What a nanobody needs to hold a STAS/SEC14 domain, one design at a time

The target here is a STAS/SEC14 domain-containing protein from Reyranella, and the binder is a nanobody, a single antibody domain that grips mainly with three loops, CDR1 to CDR3. The structures are computer models, and how well each design binds is likewise a prediction made from those modelled interfaces, not a laboratory measurement. Residues are numbered sequentially along each chain.

Target sequence: MLYWIIDSRKRLVTHTAEGELTRGDLTAYFDAVTAADAWSWRKLFDARKARPTMTAEDLMAIGVRIRAQHARGVAGPIAIVLPEVESDTFTRLLGFIAVADRPMRVFKTLDPARQWIETT

Starting design: EVQLVESGGGLVQPGGSLRLSCAASGYTFSINYMGWYRQAPGKGREFVAAIERSGFAMYADSVKGRFTISRDNSKNTVYLQMNSLRAEDTAVYYCAAIILGGIVTKYWGQGTQVTVSS

Structure prediction before any mutation:
Amino acid sequence: MLYWIIDSRKRLVTHTAEGELTRGDLTAYFDAVTAADAWSWRKLFDARKARPTMTAEDLMAIGVRIRAQHARGVAGPIAIVLPEVESDTFTRLLGFIAVADRPMRVFKTLDPARQWIETT
Amino acid sequence: EVQLVESGGGLVQPGGSLRLSCAASGYTFSINYMGWYRQAPGKGREFVAAIERSGFAMYADSVKGRFTISRDNSKNTVYLQMNSLRAEDTAVYYCAAIILGGIVTKYWGQGTQVTVSS
């Protein structure tokens, strides 16, 4: 499950993954951010409770979506809080996120991540 | 600190092939991805291909099926085999190393010119 808050006052998108994280979840999130014209905003991704289930094909499609959006307008900075349970699938997702040319930081806990992204 | 040295660029005719190499030195144990970006005159730098330490590879749609990225972990070296080259592939190709630490860090090489022209 992935849920998000698009905060127009802070120009900050917070998204949180709890349990199964799918390609469908990320596609719905990208559609919402696009509809809100918030792709260039700062992003906080809390993945501490995430269990990604995406296949290699799903990850490639997500990568295409990220690159297509970045080509239309530079993606905003992102802070990512790592899953508590290590996952090769999540590490590959990080790789697809990281190929976009934008500021990116990875954190083990939420508080430093929020502090960094809110002062960026 | 990571240093990256590219080689293998040059002038080729359309339909030709080139193989780029990039050797990493310095603090290489922490590198998660190595790959290639390119920049044509008057354009921004665009992603071409990247490969994870495990061998998992990513490609831009424009090069998929024509370019192959590979990695020799024992030499900290990445290779880009470029086949069926087209005029639009003309660019400076930059090697990149991506470290997924607390700060996601990208190191860049100096670039190698690839020119596809008759």

The starting design sits over a target helix running through Arg92, Leu94, Gly95 and Phe96, and reaches a neighbouring strand, Met104 to Val106. From CDR1, the binder's Tyr33 rests on Gly95. From CDR2, Glu52 forms a salt bridge with Arg92, Phe56 covers Arg92 and Phe96, Met58 lies on Gly95 and Phe96, and the backbone of Tyr59 hydrogen-bonds to Arg67. CDR3 supplies Leu100 against Leu94, while the backbones of Gly102 and Val104 pair with those of Val106 and Met104. Lys106 reaches the backbone of Ala98 and Ala100. Framework residues Tyr37, Phe47 and Asp61 add contacts at the edge.

What happens when two charged binder residues become neutral, with p.Glu52Gln + p.Lys106Tyr? Glu52, in CDR2, holds target Arg92 through a salt bridge. Lys106, at the end of CDR3, uses its side chain to hydrogen-bond to the backbone of the target's Ala98 and Ala100.

Result: the pair is predicted to weaken binding, so the starting design remains the best design so far. The model gives no reliable placement for either new residue. Gln has no charge with which to form Glu52's salt bridge, which may contribute, but the two mutations can't be separated.

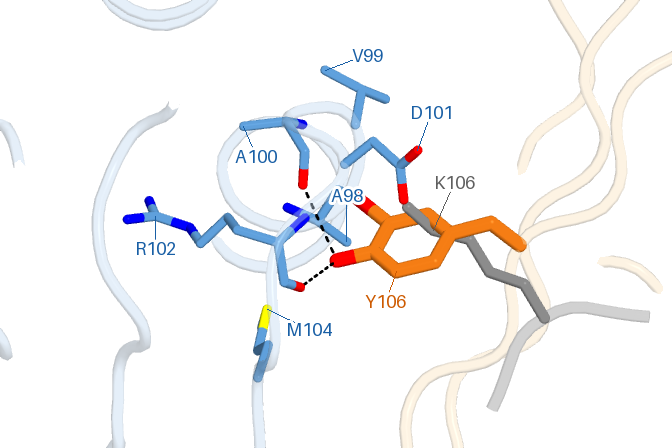
Close-up of p.Lys106Tyr near the target's Ala98, Val99, Ala100 and Met104, with the old side chain in gray, the new one in orange and the target's residues in blue. The close-ups each come from a single predicted structure, whose polar contacts are dashed; the text goes by what most predictions agree on, which may be fewer bonds.

Can the binder take a hydroxyl in CDR2 and a slightly larger side chain in CDR3, with p.Phe56Tyr + p.Val104Ile? Phe56 lies against target Arg92 and Phe96. Val104 touches Met104 of the target and also pairs with it, backbone to backbone.

Result: the modelled interaction gets weaker, and the mutations are not kept. The new contacts can't be read with confidence. One possible cause is the polar hydroxyl that Tyr56 brings to a spot where Phe56 made nonpolar contact with Phe96.

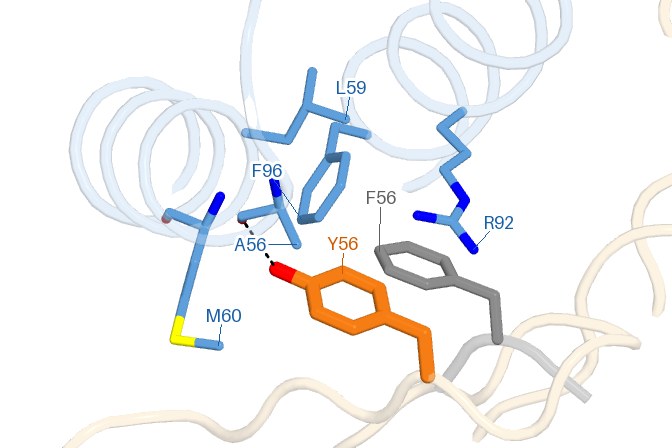
Close-up of p.Phe56Tyr with the target's Ala56, Leu59, Met60, Arg92 and Phe96.

How does the strand-like part of CDR3 respond to p.Gly102Ile + p.Val104Thr? Gly102 has no side chain and pairs through its backbone with the target's Val106. Val104 does the same with Met104, and its side chain adds nonpolar contact.

Result: this design is predicted to weaken binding, and the starting design still leads. Neither replacement settles into a trustworthy position. Ile102 puts bulk where there was almost none, so crowding is a plausible reason.

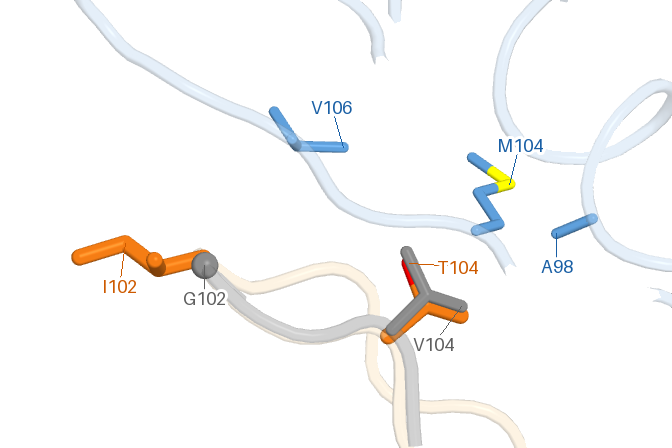
Close-up of p.Val104Thr and p.Gly102Ile beside the target's Ala98, Met104 and Val106.

What do three changes across CDR1 and CDR3 do, p.Phe29Ser + p.Tyr33Phe + p.Ile103Val? Phe29 has no steady contact with the target. Tyr33 rests on the target's Gly95, and Ile103 lies against Arg105.

Result: the modelled interaction gets much stronger, and all three mutations carry forward in a new best design so far. Phe33 still touches Gly95, Val103 still touches Arg105, and Ser29 remains clear of the target. Tyr33's hydroxyl had no modelled hydrogen bond to the target, so removing it may spare a polar group a poor setting. How much each mutation contributes is unknown.

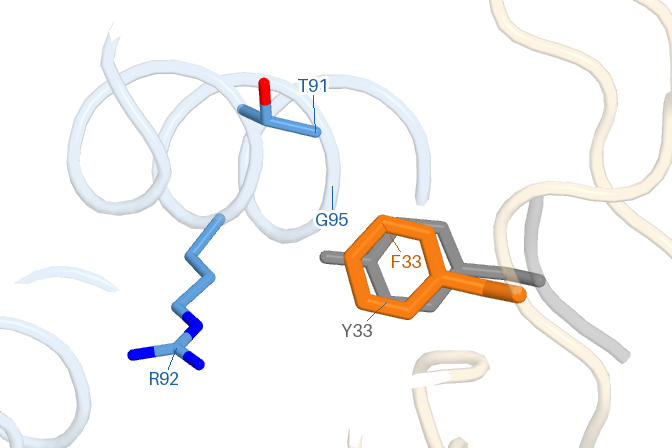
Close-up of p.Tyr33Phe with the target's Thr91, Arg92 and Gly95.

Can CDR2 carry an acid while CDR3 carries a larger aromatic, with p.Phe56Glu + p.Leu100Tyr? In the current best, Phe56 touches Ala56, Arg92 and Phe96 of the target. Leu100 sits near the tip of CDR3 against Leu94.

Result: binding is predicted to weaken sharply, and the best design so far stands. The model offers no dependable contacts for Glu56 or Tyr100. Glu56 could in principle attract Arg92, but it probably gives up the nonpolar cover over Ala56 and Phe96.

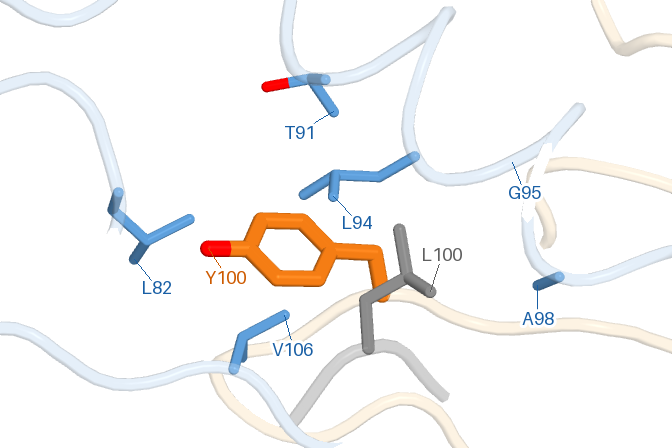
Close-up of p.Leu100Tyr among the target's Leu82, Thr91, Leu94, Gly95, Ala98 and Val106.

What if one nonpolar side chain becomes charged and another shrinks, with p.Met58Arg + p.Leu100Ala? Met58, in CDR2, lies on the target's Gly95 and Phe96, and Leu100 covers Leu94.

Result: the modelled interaction gets much weaker, so neither mutation is retained. The new side chains have no well-defined home in the model. Both changes reduce nonpolar surface at a largely nonpolar patch, which probably hurts.

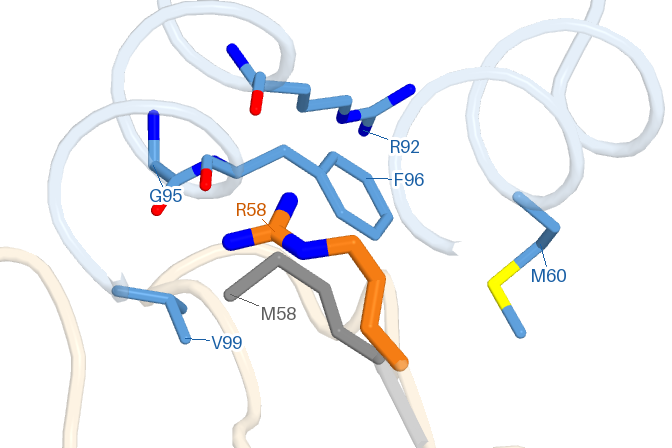
Close-up of p.Met58Arg, laid onto the earlier design's pose, with the target's Met60, Arg92, Gly95, Phe96 and Val99.

How does CDR3 fare with three new side chains, p.Ile98Arg + p.Leu100Phe + p.Gly102Asp? Ile98 has only marginal contact with the target's Ala98. Leu100 lies on Leu94, and Gly102 pairs with the backbone of Val106.

Result: this triple change is predicted to weaken binding by a wide margin, leaving the best design so far in place. The interface around it is too uncertain to interpret in detail. Two added charges near nonpolar target residues are a likely burden, though Phe100 may matter too.

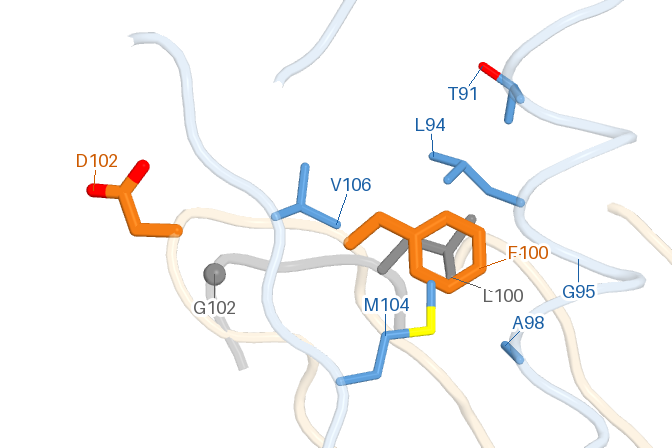
Close-up of p.Leu100Phe and p.Gly102Asp near the target's Thr91, Leu94, Gly95, Ala98, Met104 and Val106.

Can flexible nonpolar side chains serve at two contact points, with p.Phe56Met + p.Gly102Leu? Phe56 covers target Ala56, Arg92 and Phe96, while Gly102 contributes its backbone pairing with Val106.

Result: the modelled interaction gets far weaker, and the design is set aside. Here the contacts are visible. Met56 meets Ala56, Met60 and Phe96 but no longer Arg92, and Leu102 leans on the target's Lys108 instead of pairing with Val106. Phe33 gains Phe96 and Val99, and the binder's Arg45 gains a salt bridge with Asp101. Met58 loses Gly95, Val103 loses Arg105, and Val104 loses its pairing with Met104. The lost backbone pairing probably outweighs the gains.

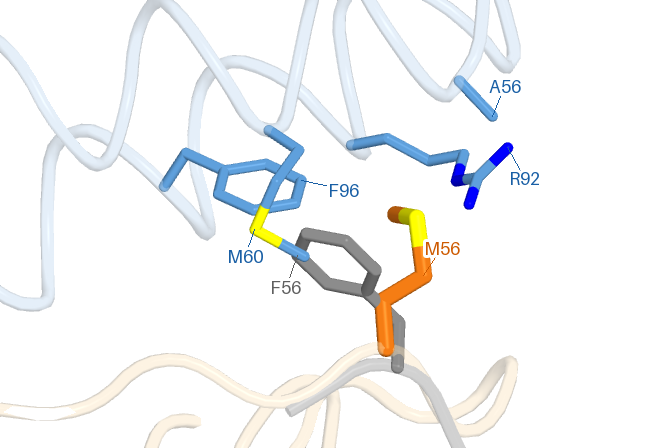
Close-up of p.Phe56Met with the target's Ala56, Met60, Arg92 and Phe96, the old binder laid onto the new pose.

What do two branched side chains do in CDR2, with p.Ala57Val + p.Met58Ile? Ala57 only grazes Met60 of the target, whereas Met58 lies on Gly95 and Phe96.

Result: a large loss of binding is predicted, and the best design so far is unchanged. No firm arrangement emerges for either residue. Ile is shorter and stiffer than Met, so it may cover Gly95 and Phe96 less well, but Val57 could also be responsible.

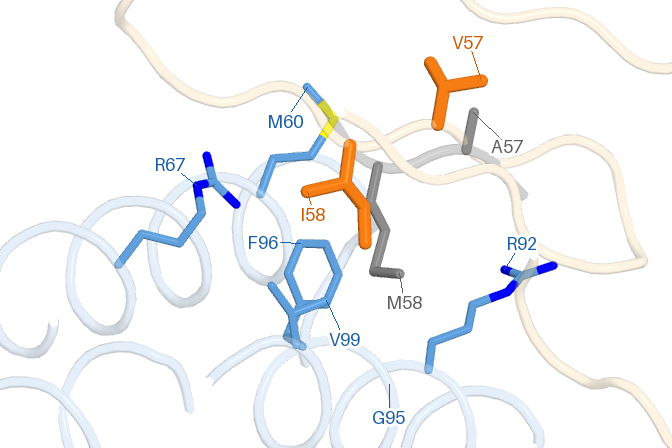
Close-up of p.Met58Ile and p.Ala57Val with the target's Met60, Arg67, Arg92, Gly95, Phe96 and Val99.

Can three aromatic residues replace a mixed set of contacts, with p.Glu52Trp + p.Leu100Phe + p.Lys106Phe? Glu52 forms the salt bridge with target Arg92, and Leu100 touches Leu94. Lys106 bonds to the backbone of Ala98 and Ala100 and now also lies along Val99.

Result: the modelled interaction gets much weaker, and nothing carries forward. The model can't place the three aromatics reliably. Trp52 can't replace Glu52's charge, and Phe106 can't make Lys106's side-chain hydrogen bonds, so lost polar contacts are a reasonable suspicion.

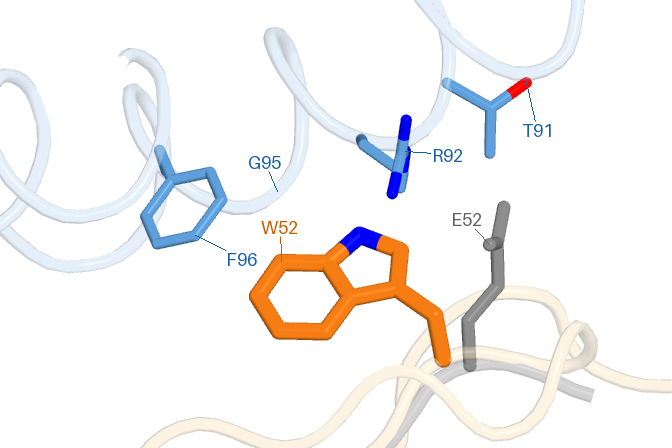
Close-up of p.Glu52Trp with the target's Thr91, Arg92, Gly95 and Phe96.

How do p.Ser54Trp + p.Tyr59Glu + p.Leu100Asn change the balance of size and polarity? In CDR2, Ser54 hydrogen-bonds to the target's Arg92, and the backbone of Tyr59 bonds to Arg67. In CDR3, Leu100 lies on Leu94.

Result: binding is predicted to be much weaker, so the best design so far is kept. The resulting contacts are unclear. Asn100 sets a polar group against nonpolar Leu94, one likely problem among three simultaneous changes.

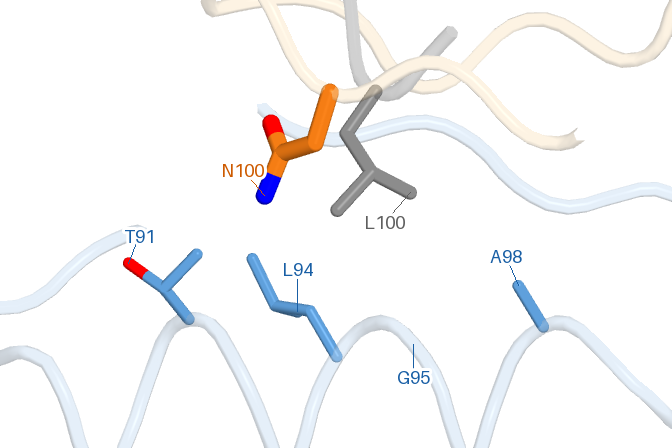
Close-up of p.Leu100Asn with the target's Thr91, Leu94, Gly95 and Ala98.

What follows from removing one hydroxyl and adding a polar side chain elsewhere, with p.Tyr59Phe + p.Ile99Asn? Tyr59 bonds to target Arg67 through its backbone. Ile99, in CDR3, has no steady contact with the target.

Result: the pair is predicted to strengthen binding and becomes the best design so far. Phe59 keeps the backbone bond to Arg67, which never depended on Tyr59's hydroxyl, and Asn99 stays out of steady contact. These contacts don't explain the gain.

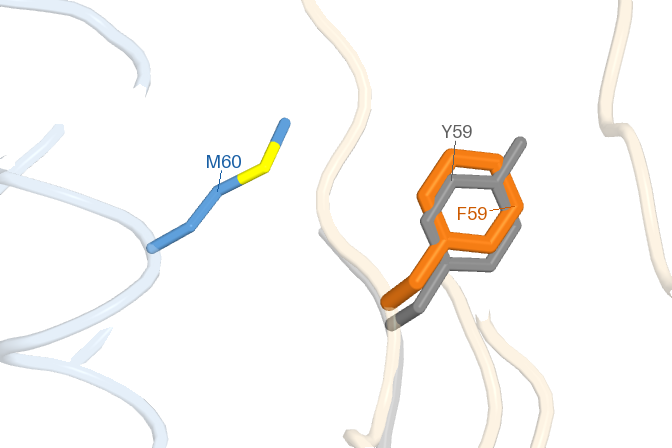
Close-up of p.Tyr59Phe beside the target's Met60.

Can smaller nonpolar residues do the job at two positions, with p.Phe56Leu + p.Ile98Val? Phe56 now covers Ala56, Leu59, Arg92 and Phe96 of the target. Ile98 still makes only slight contact with Ala98.

Result: the modelled interaction weakens greatly, and both mutations are dropped. Leu56 touches Ala56, Met60 and Phe96 but not Arg92, and Val98 rests on Ala98. Phe33 gains Phe96 and Val99, and Arg45 gains a salt bridge with Asp101. In exchange, Met58 loses Gly95, Asp61 loses Val64, and Gly102 loses its pairing with Val106. Leu lacks the flat aromatic face that can suit a positive Arg92, a likely part of the cost.

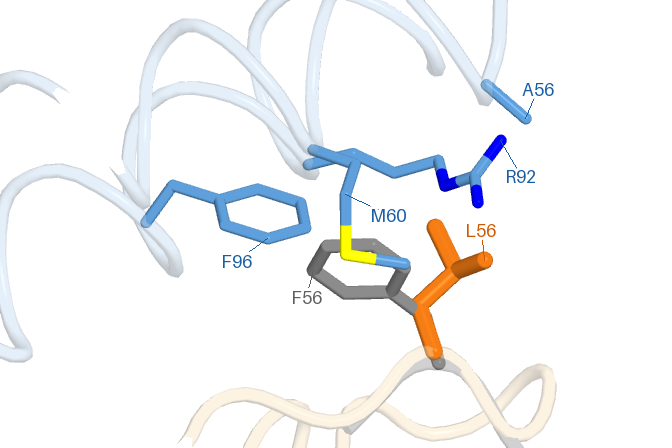
Close-up of p.Phe56Leu with the target's Ala56, Met60, Arg92 and Phe96, the old binder laid onto the new pose.

Is there room for p.Phe33Trp + p.Leu100Ile + p.Gly102Asp? Phe33 touches the target's Gly95, Leu100 touches Leu94, and Gly102 pairs with Val106.

Result: a much weaker interaction is predicted, and the best design so far holds. All three replacements keep those contacts. Around them, Met58 exchanges Gly95 for Val99, and Asp61 lets go of Val64. The larger Trp33 may push its neighbours aside, but the contacts alone don't account for so large a drop.

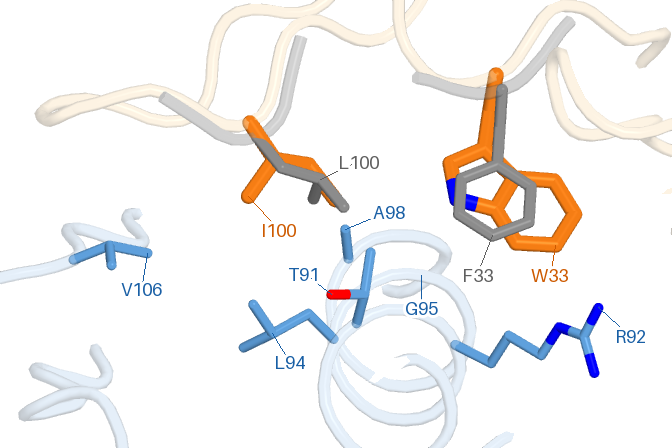
Close-up of p.Leu100Ile and p.Phe33Trp among the target's Thr91, Arg92, Leu94, Gly95, Ala98 and Val106.

What changes with a shorter acid in CDR2 and a branched residue in CDR1, p.Met34Ile + p.Glu52Asp? Met34 makes no steady contact with the target, and Glu52 holds Arg92 by its salt bridge.

Result: the modelled interaction gets stronger, and both mutations join the best design so far. Asp52 preserves the salt bridge, Ile34 still has no steady contact, and Phe33 gains contact with Arg92. Keeping the negative charge probably matters, though the share due to Ile34 is unknown.

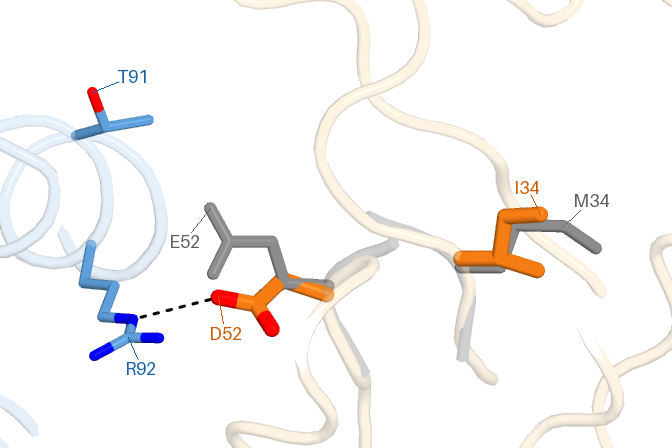
Close-up of p.Glu52Asp and p.Met34Ile near the target's Thr91 and Arg92.

Can size move from CDR1 and CDR2 into CDR3, with p.Phe33Ile + p.Phe59Val + p.Ile98Trp? Phe33 touches target Arg92 and Gly95, and Phe59 bonds through its backbone to Arg67. Ile98 just reaches Ala98.

Result: this design is predicted to weaken binding strongly, and its mutations are discarded. Trp98 gains a hydrogen bond to the backbone of Ala98 and covers Ala98 and Val99. But Ile33 keeps only Gly95, Val59 merely grazes Met60 without the bond to Arg67, Met58 loses Gly95, and Asp61 loses a salt bridge with Arg67. The lost polar contacts with Arg67 probably cost more than Trp98 returns.

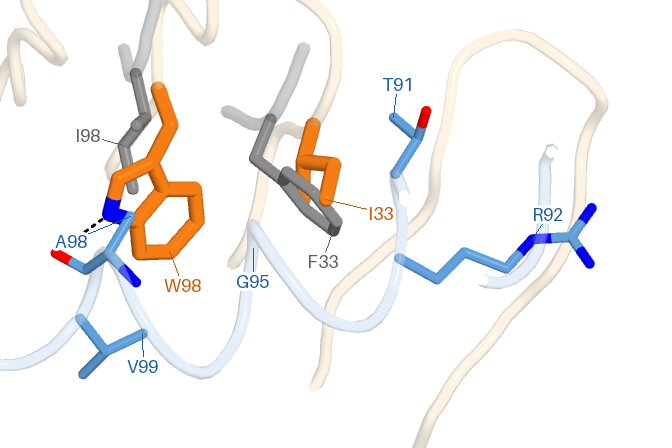
Close-up of p.Phe33Ile and p.Ile98Trp with the target's Thr91, Arg92, Gly95, Ala98 and Val99.

What do a new acid and a larger aromatic bring, with p.Ser54Asp + p.Leu100Phe? Ser54 hydrogen-bonds to the target's Arg92, and Leu100 covers Leu94 and Gly95.

Result: the modelled interaction gets weaker, and the mutations are left out. Phe100 spreads over Thr91, Leu94 and Ala98, but Lys106 loses Val99. Asp54 lies close to the target's Asp88, and repulsion between these like charges is a likely reason.

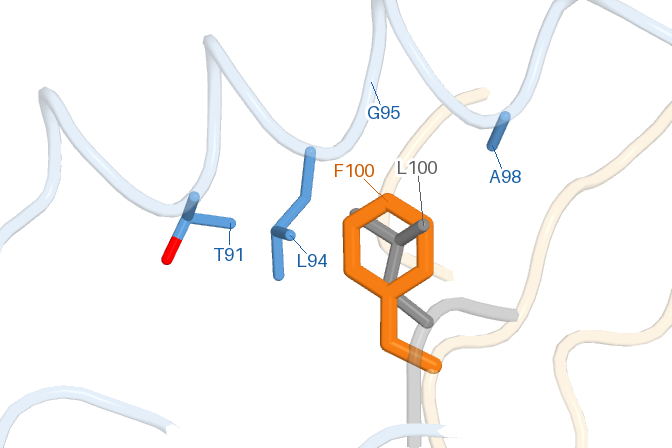
Close-up of p.Leu100Phe with the target's Thr91, Leu94, Gly95 and Ala98.

The best design overall is therefore the one that entered this last comparison. It differs from the start by p.Phe29Ser + p.Tyr33Phe + p.Met34Ile + p.Glu52Asp + p.Tyr59Phe + p.Ile99Asn + p.Ile103Val, and is predicted to bind far more strongly than the starting design.

Final design: EVQLVESGGGLVQPGGSLRLSCAASGYTSSINFIGWYRQAPGKGREFVAAIDRSGFAMFADSVKGRFTISRDNSKNTVYLQMNSLRAEDTAVYYCAAINLGGVVTKYWGQGTQVTVSS

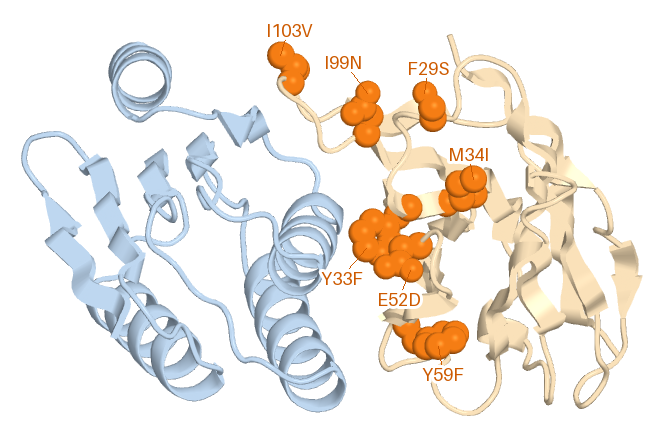
The whole final complex, with the target in pale blue, the binder in pale orange and the side chains that differ from the start as orange spheres.

What does this target want from a binder? The predictions favor an acid at position 52 to pair with the target's Arg92: Glu and Asp serve, while designs with neutral Gln or Trp fare worse. Beside it, Ser54 is favored over Trp or Asp. Phe is favored at 56, over Ala56, Leu59, Arg92 and Phe96; Tyr, Glu, Met and Leu all appear in weaker designs. Phe also looks best at 33, where designs with Trp or Ile do worse, and at 59, where those with Glu or Val do. Met58 suits Gly95 and Phe96 better than Arg or Ile seems to.

In CDR3, the predictions favor medium-sized, nonpolar Leu100 against Leu94 and Gly95; no design with Ala, Asn, Ile, Phe or Tyr there improves. Small Gly102 and Val104 are best left to pair with the target's strand, and Lys106 to reach the backbone of Ala98 and Ala100. Things to avoid are charge on the nonpolar patch, an extra acid near Asp88, and new contacts bought by giving up backbone pairing. Because mutations always came in groups, each of these preferences is a lead to test singly, not a settled rule.